Substitutions in a nanobody against an Erysipelothrix GNAT family N-acetyltransferase

Target acetyltransferase, possibly a single domain: MIRYMEIPEIDQVMEIWLKCNLEVHSFVDAAFWNDNYDSVKEMMEHANIYVSVEDGVIEGFAGVMEGYYLAGIFVSNDSRNKGIGKELLDYIKTRYDELTLNVYDQNTRAQSFYKREGFVVVETHNDGPTEHTMVWPEVL

Starting nanobody (VHH): QVQLVESGGGLVQPRGSLRLSCAASGFAFRYYGMSWYRQAPGKEREMVSTITAGGSYINYSDSVKGRFTISRDNAKNTVYLHMNSLKPEDTAVYYCNAGFNSRFPWGQGTQVTVSS

Predicted starting complex, target first:
Amino acid sequence: MIRYMEIPEIDQVMEIWLKCNLEVHSFVDAAFWNDNYDSVKEMMEHANIYVSVEDGVIEGFAGVMEGYYLAGIFVSNDSRNKGIGKELLDYIKTRYDELTLNVYDQNTRAQSFYKREGFVVVETHNDGPTEHTMVWPEVL
Amino acid sequence: QVQLVESGGGLVQPRGSLRLSCAASGFAFRYYGMSWYRQAPGKEREMVSTITAGGSYINYSDSVKGRFTISRDNAKNTVYLHMNSLKPEDTAVYYCNAGFNSRFPWGQGTQVTVSS
Repeated sequence: MIRYMEIPEIDQVMEIWLKCNLEVHSFVDAAFWNDNYDSVKEMMEHANIYVSVEDGVIEGFAGVMEGYYLAGIFVSNDSRNKGIGKELLDYIKTRYDELTLNVYDQNTRAQSFYKREGFVVVETHNDGPTEHTMVWPEVL
Repeated sequence: QVQLVESGGGLVQPRGSLRLSCAASGFAFRYYGMSWYRQAPGKEREMVSTITAGGSYINYSDSVKGRFTISRDNAKNTVYLHMNSLKPEDTAVYYCNAGFNSRFPWGQGTQVTVSS
């Protein structure tokens, strides 16, 4: 089931955020993620957070900021390969008429996912680690 | 190369109106959300308003909500800020930029001065 995050659930959401980043970004010092935990938690209070829930357990979430910016999709490791990322994004597509995101060039899995989901690359930025701006739907 | 050229500022009396323009070039303007920012002396630059590429979502800071209107013309690669009921606290240099968190180099801005 996909729905808005409820206020008491923020600690569960933050646990997923932290675990995903520690695993996916193992080359980054774990202290970085722990040091930014409180800042990210505060930022989430100003975003629209959608959660995927199964049997009372949050399996993943996605955050939309400013009414159009998809800040990320995070799926618990225990819930991988269940299509939760697509379910979250499908729900978000019913709520927003257009979406924008940034994805690192190195994150080829995420790029492939967003391309399958109808996002198109509109700009590439090289002023740091290379990243792409992608938009949905394609605007003519 | 990306260019963002702001214009339309000036000196205006309180409760007056101004219309700012931002002419954009060097990128695929139609695919980018656009935002107006302002910076008063000694303060950090702050977001004033944003509009999505398709115009489906518009947001305003609380300080300008109900007084300012953002719009865009994708055929002219231009974003506008119509400012009504101006107050002295609106005095600032106004800038536009594109995308989340201001991806491009800032333009020169346009000065808005509201005085009694």

The site lay mostly on target strands, including Tyr68, Tyr69, Asn102, His125 and Thr133, and on neighbouring loops. It was rich in acids: Glu66, Asp97, Glu98, Glu123, Asp127 and Glu131. Numbering is sequential along each chain and follows no antibody scheme. All structures and binding effects here were computed, and would need experiments to confirm them.

Each variant was built on the current lead, initially the starting nanobody. The first combined Arg30→Met in CDR1 with Ser56→Ala in CDR2. Arg30 had only grazed target Val139 and Leu140, while Ser56 lay against target Asp97 and hydrogen-bonded to Glu98 through both backbone and side chain. With the pair in place, predicted binding fell sharply. No reliable pose emerged. Losing the serine hydroxyl was a plausible cause, but the two effects could not be separated.

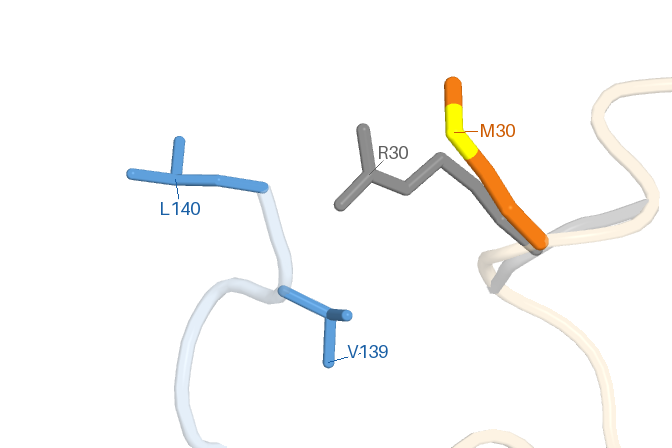
Arg30→Met overlaid on the earlier pose near target Val139 and Leu140, with the old side chain gray, the new one orange and target residues blue. The close-ups each come from a single predicted structure, whose polar contacts are dashed; the text counts only contacts that most of the models share.

Next came Ala53→Met in CDR2 with Arg103→Gln in CDR3. The Ala53 backbone had bonded to target Glu98, and Arg103 had touched target His125 and formed salt bridges with Asp127 and Glu131. The prediction amounted to a setback. The complex could not be modelled confidently, though either crowding near target Glu98 or the missing positive charge might have contributed.

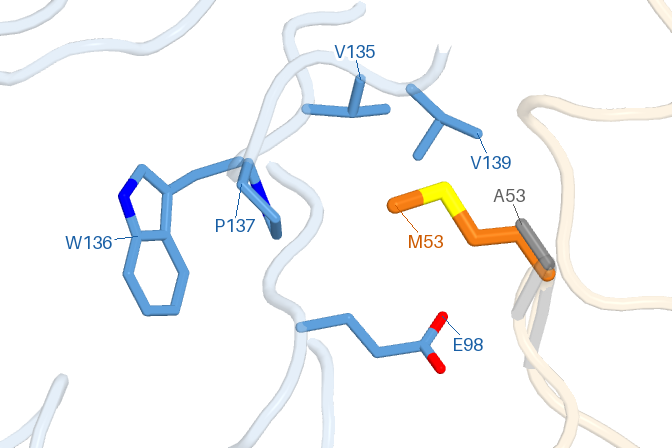
Ala53→Met with target Glu98, Val135, Trp136, Pro137 and Val139.

Phe100→Gly removed a CDR3 ring that had rested against target Met65, Glu66 and Tyr69. The computed result was an improvement in binding, and this became the current lead. The Gly100 backbone bonded to target Glu66, and binder Tyr32, Gly33 and Ser35 gained hydrogen bonds to target Thr133, Tyr68 and Glu66, respectively. Although binder Tyr57 lost its contact with Glu66, removing the ring apparently let the nanobody settle closer.

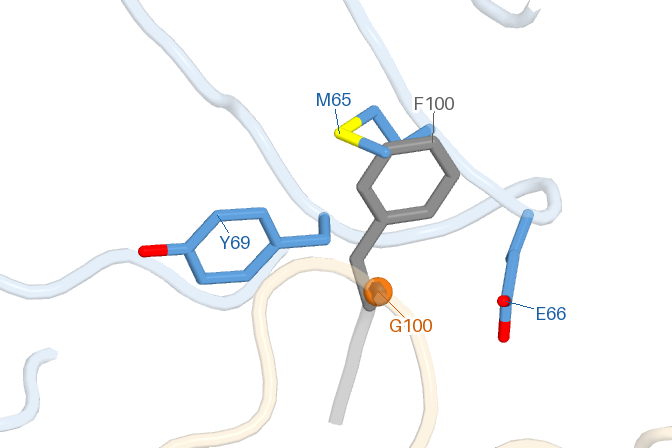
Phe100→Gly near target Met65, Glu66 and Tyr69, with the old binder overlaid on the new pose.

Gly33→Asn added a side chain where the CDR1 backbone bonded to target Tyr68. Once it was in the sequence, predicted affinity was lower. There was no dependable pose to inspect, but asparagine may have been too large for such a close backbone approach.

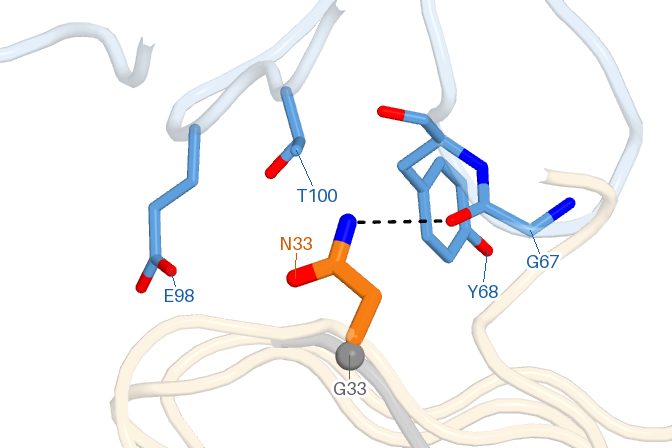
Gly33→Asn with target Gly67, Tyr68, Glu98 and Thr100.

Tyr31→Arg replaced a CDR1 ring lying against target Val122. When it was applied, modelled binding went down steeply. No trustworthy pose was found. A flexible, charged side chain was probably a poor substitute for an aromatic face covering a hydrophobic valine.

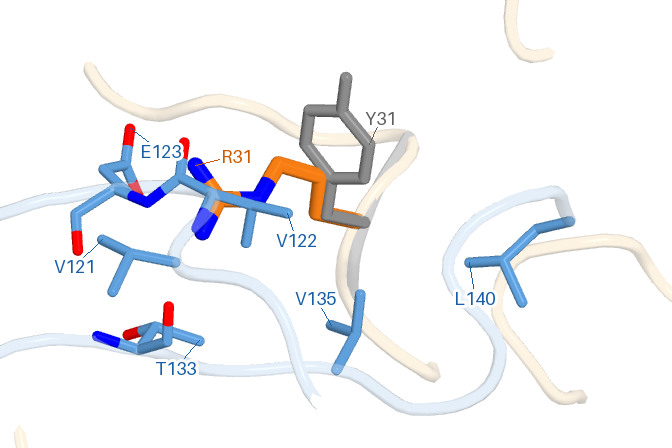
Tyr31→Arg overlaid on the earlier pose near target Val122, Glu123 and Val135.

Gly100→Lys put a long, positive side chain where the binder backbone bonded to target Glu66. With lysine there, predicted binding dropped a long way, and the nanobody could not be placed with confidence. Since glycine also outperformed phenylalanine, space or backbone freedom seemed to matter more here than complementing the nearby acid.

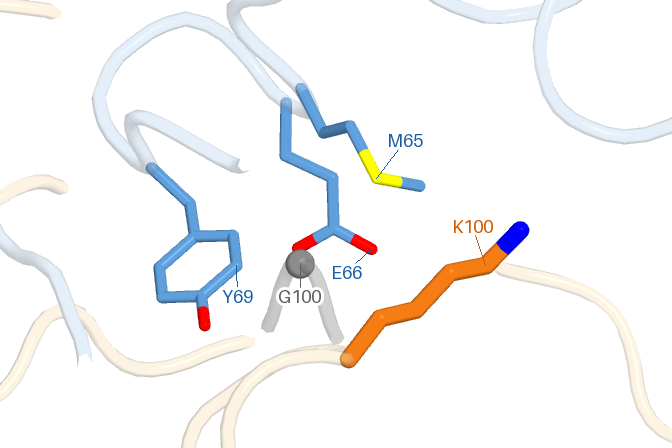
Gly100→Lys with target Met65, Glu66 and Tyr69.

Tyr57→Val shortened a CDR2 residue that sat against target Gly67. The change was computed to be roughly neutral, and the current lead kept tyrosine. Valine only brushed target Asp97, and binder Thr52 lost its packing with target Tyr68, suggesting that neither this contact nor the Tyr57 ring contributed much.

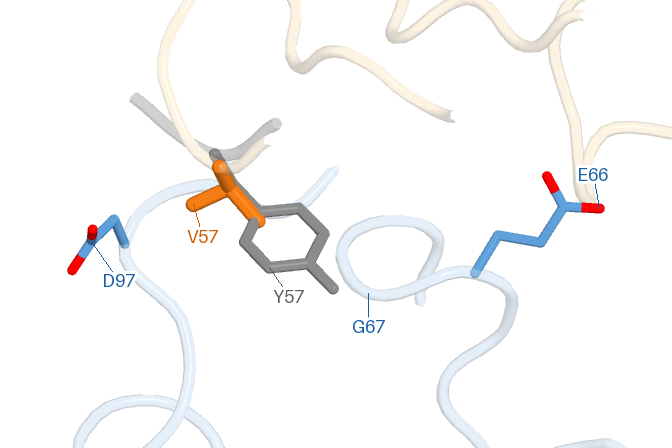
Tyr57→Val with target Glu66, Gly67 and Asp97.

Arg103→Tyr and Phe104→Met changed adjacent CDR3 residues. Both had touched target His125, and the arginine also paired with Asp127 and Glu131. The predicted result was a loss of binding. Tyr103 lay against target His125 and Asp127 without salt bridges, while Met104 found no stable contact. The binder's Gly100 backbone bond moved from target Glu66 to Tyr69, and binder Asn101 traded packing on Tyr69 for a bond to target Asn102. Lost charge pairing and lost aromatic packing could both have mattered.

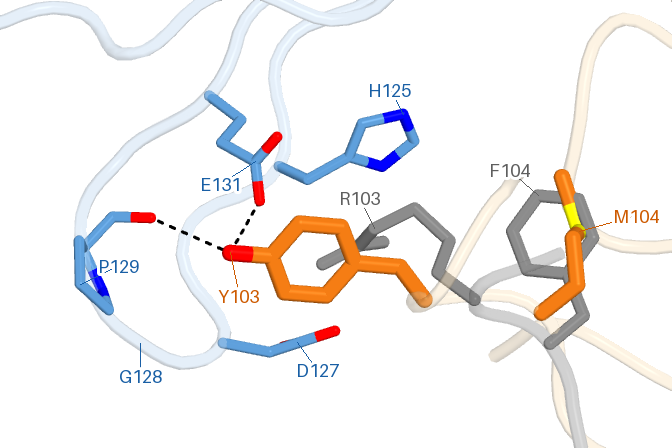
Arg103→Tyr and Phe104→Met with target His125, Asp127 and Glu131.

Asn101→Gln added one methylene to a CDR3 residue resting on target Tyr69. Once glutamine was present, predicted affinity was much higher, and the substitution joined Gly100 in the current lead. Gln101 hydrogen-bonded to target Asn102, and framework Tyr37 of the binder gained packing against target Glu66, although Gly100 lost its bond to that acid. The longer amide probably reached its partner with more favorable geometry.

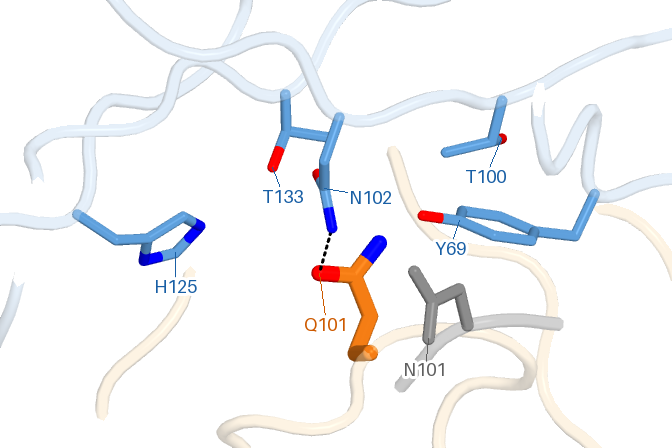
Asn101→Gln near target Tyr69, Thr100 and Asn102, with the old binder overlaid on the new pose.

Arg30→Leu was paired with Ala98→Arg at the base of CDR3. Both original residues made only glancing contacts, Arg30 with target Val139 and Leu140, and Ala98 with target Tyr68. When both were applied, computed binding went down heavily, leaving no credible pose. Arginine may not have fitted at position 98, but this was also the second poor result involving loss of Arg30, so neither substitution could be singled out.

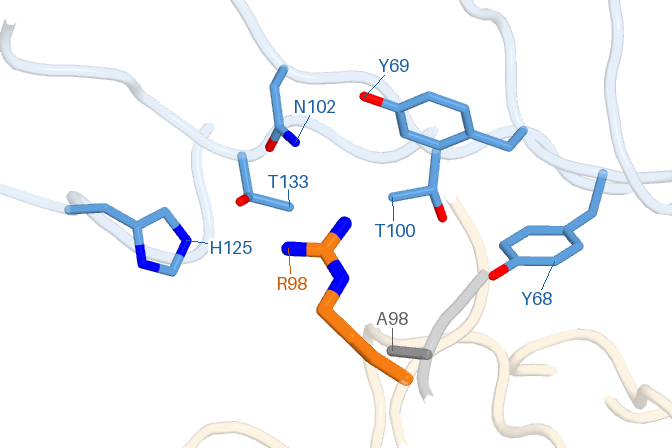
Ala98→Arg with target Tyr68, Tyr69, Thr100 and Asn102.

Arg103→Leu changed that CDR3 position alone. In the current lead, the arginine formed salt bridges with target Asp127 and Glu131, bonded to the backbones of His125 and Pro129, and lay against Gly128. With leucine in place, predicted binding fell sharply. Leucine merely skimmed target Asn102, His125 and Thr133. New packing between binder Thr50 and target Tyr68 apparently could not make up for the lost polar network.

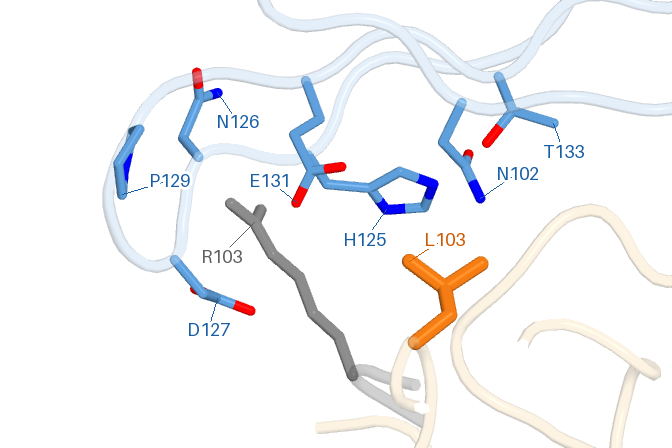
Arg103→Leu with target Asn102, His125, Asp127, Glu131 and Thr133.

Arg103→Ala cut the same salt-bridging side chain back to a methyl group. The prediction was a major setback. Alanine made no lasting target contact, and binder Tyr37 lost its packing against target Glu66. That both a small and a bulky nonpolar residue fared badly pointed to a need for arginine's charge, reach and hydrogen bond donors.

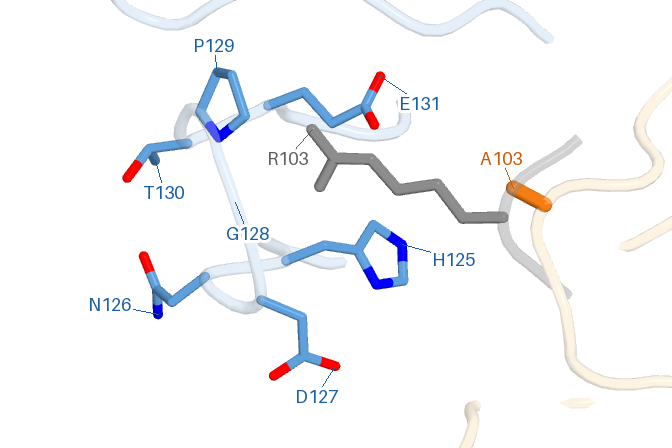
Arg103→Ala with target His125, Asp127, Pro129 and Glu131.

Thr52→Ser and Gly55→Ser came together in CDR2. Thr52 had packed against target Tyr68 and Glu98 and bonded to the latter, which Gly55 scarcely reached. The modelled result was improved binding, and both entered the current lead. Each serine kept its predecessor's contacts. Binder Thr50 gained packing and a hydrogen bond with target Tyr68, while binder Gly33 and Gly99 lost their backbone bonds to it and Tyr37 lost packing on target Glu66. The fit around Tyr68 may have improved, though neither serine could be credited alone.

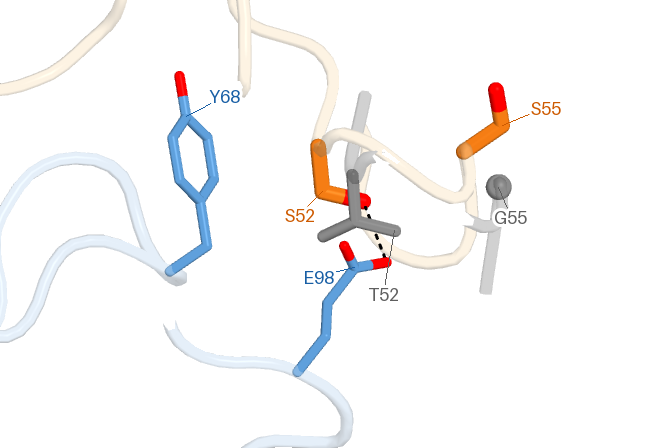
Thr52→Ser and Gly55→Ser with target Tyr68 and Glu98.

Ser35→Asn in CDR1 was combined with Gly54→Pro in CDR2. Ser35 had bonded to target Glu66 and Tyr68, and the Gly54 backbone to target Glu98. Once both were present, expected affinity was lower. Asn35 kept both bonds, but Pro54 only leaned on Glu98, and binder Ala53 and Ser56 each lost a bond to that acid. Binder Tyr37 also lost its bond to target Glu66. Proline has no backbone NH to donate, which likely disturbed the loop's grip, although asparagine may have shared the blame.

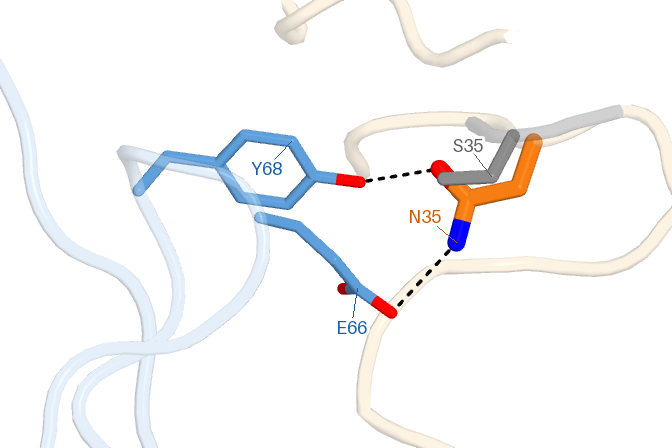
Ser35→Asn with target Glu66 and Tyr68.

Ser52→Lys replaced the small residue that touched target Tyr68 and bonded to Glu98. When it was applied, predicted binding went down. Lysine gained a salt bridge to target Asp97 and a bond to the Gly67 backbone, but no longer bonded to Glu98, and neither did the side chain of binder Ser56. Target Tyr68 exchanged its bonds with binder Ser35 and Thr50 for the Gly33 and Gly99 backbones. The new charge pair seemed not to repay the disrupted hydroxyl network.

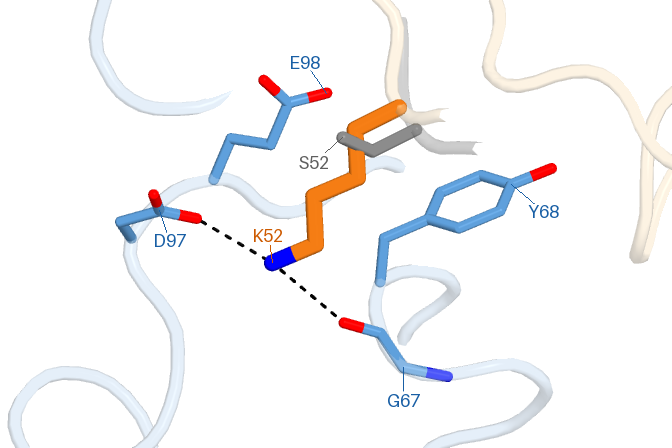
Ser52→Lys with target Gly67, Tyr68, Asp97 and Glu98.

Tyr32→Asp altered a CDR1 residue that bonded to target Glu123, His125 and Thr133 and packed against Glu123 and Thr133. With aspartate in place, computed binding fell steeply, and no reliable pose remained. Aspartate was presumably too short to reach those partners, and may also have been repelled by Glu123.

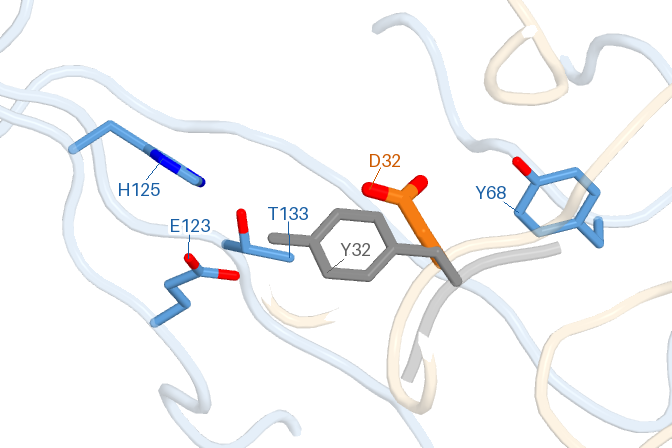
Tyr32→Asp with target Tyr68, Glu123, His125 and Thr133.

Phe27→Gly and Gly33→Ala changed two CDR1 residues that lightly touched target Glu123 and Tyr68, respectively. The pair was a large predicted setback. Gly27 had no steady contact, Ala33 pressed against Tyr68, and the pose shifted. Despite new contacts elsewhere, binder Ala28 lost its backbone bond to target Glu123, and Tyr32 its bonds to target His125 and Thr133. The added methyl may have acted as a wedge, or removing phenylalanine may have loosened the loop.

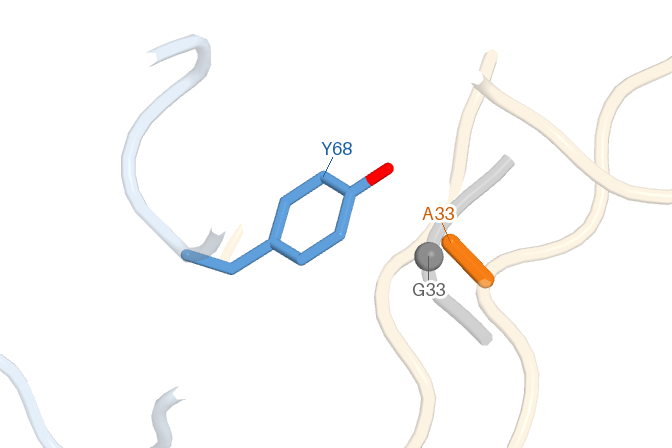
Gly33→Ala with target Tyr68.

The best design overall carried Thr52→Ser, Gly55→Ser, Phe100→Gly and Asn101→Gln. It had a confidently modelled interface and was predicted to bind far better than the start.

Final sequence: QVQLVESGGGLVQPRGSLRLSCAASGFAFRYYGMSWYRQAPGKEREMVSTISAGSSYINYSDSVKGRFTISRDNAKNTVYLHMNSLKPEDTAVYYCNAGGQSRFPWGQGTQVTVSS

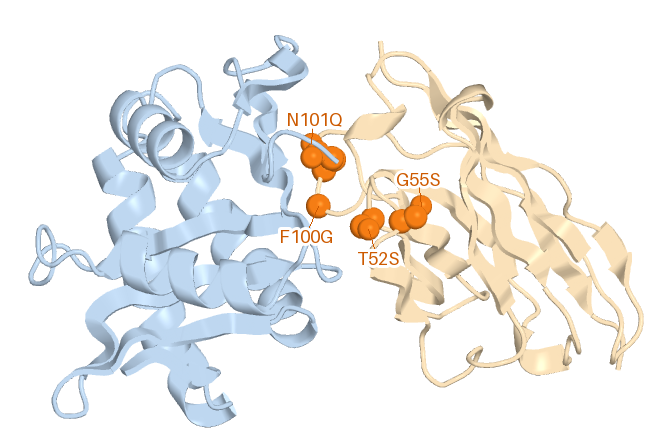
The final complex, with the target pale blue, the binder pale orange and side chains that differ from the start as orange spheres.

Taken together, the predictions favored a close, largely polar fit. In CDR3, that meant glycine at 100, glutamine at 101 to reach target Asn102, and arginine at 103 to pair with target Asp127 and Glu131, with Phe104 resting on target His125. In CDR1, they favored tyrosine at 31 over target Val122, tyrosine at 32 bonding to target Glu123, His125 and Thr133, and glycine at 33. The hydroxyls of binder Ser35, Tyr37 and Thr50 engaged the target's Glu66 and Tyr68 patch, while binder Ser52, Ser56 and the CDR2 backbone held target Glu98. Binder position 57 tolerated a smaller residue.

The predictions argued against bulk at binder positions 33 and 100, an acid at 32 and an uncharged residue at 103. Paired substitutions also cast doubt on proline at 54 and on replacing Arg30. Acidic as the site was, every variant that introduced a lysine or arginine fared worse, so the models favored keeping the existing salt bridges and refining shape and hydrogen bonding around them.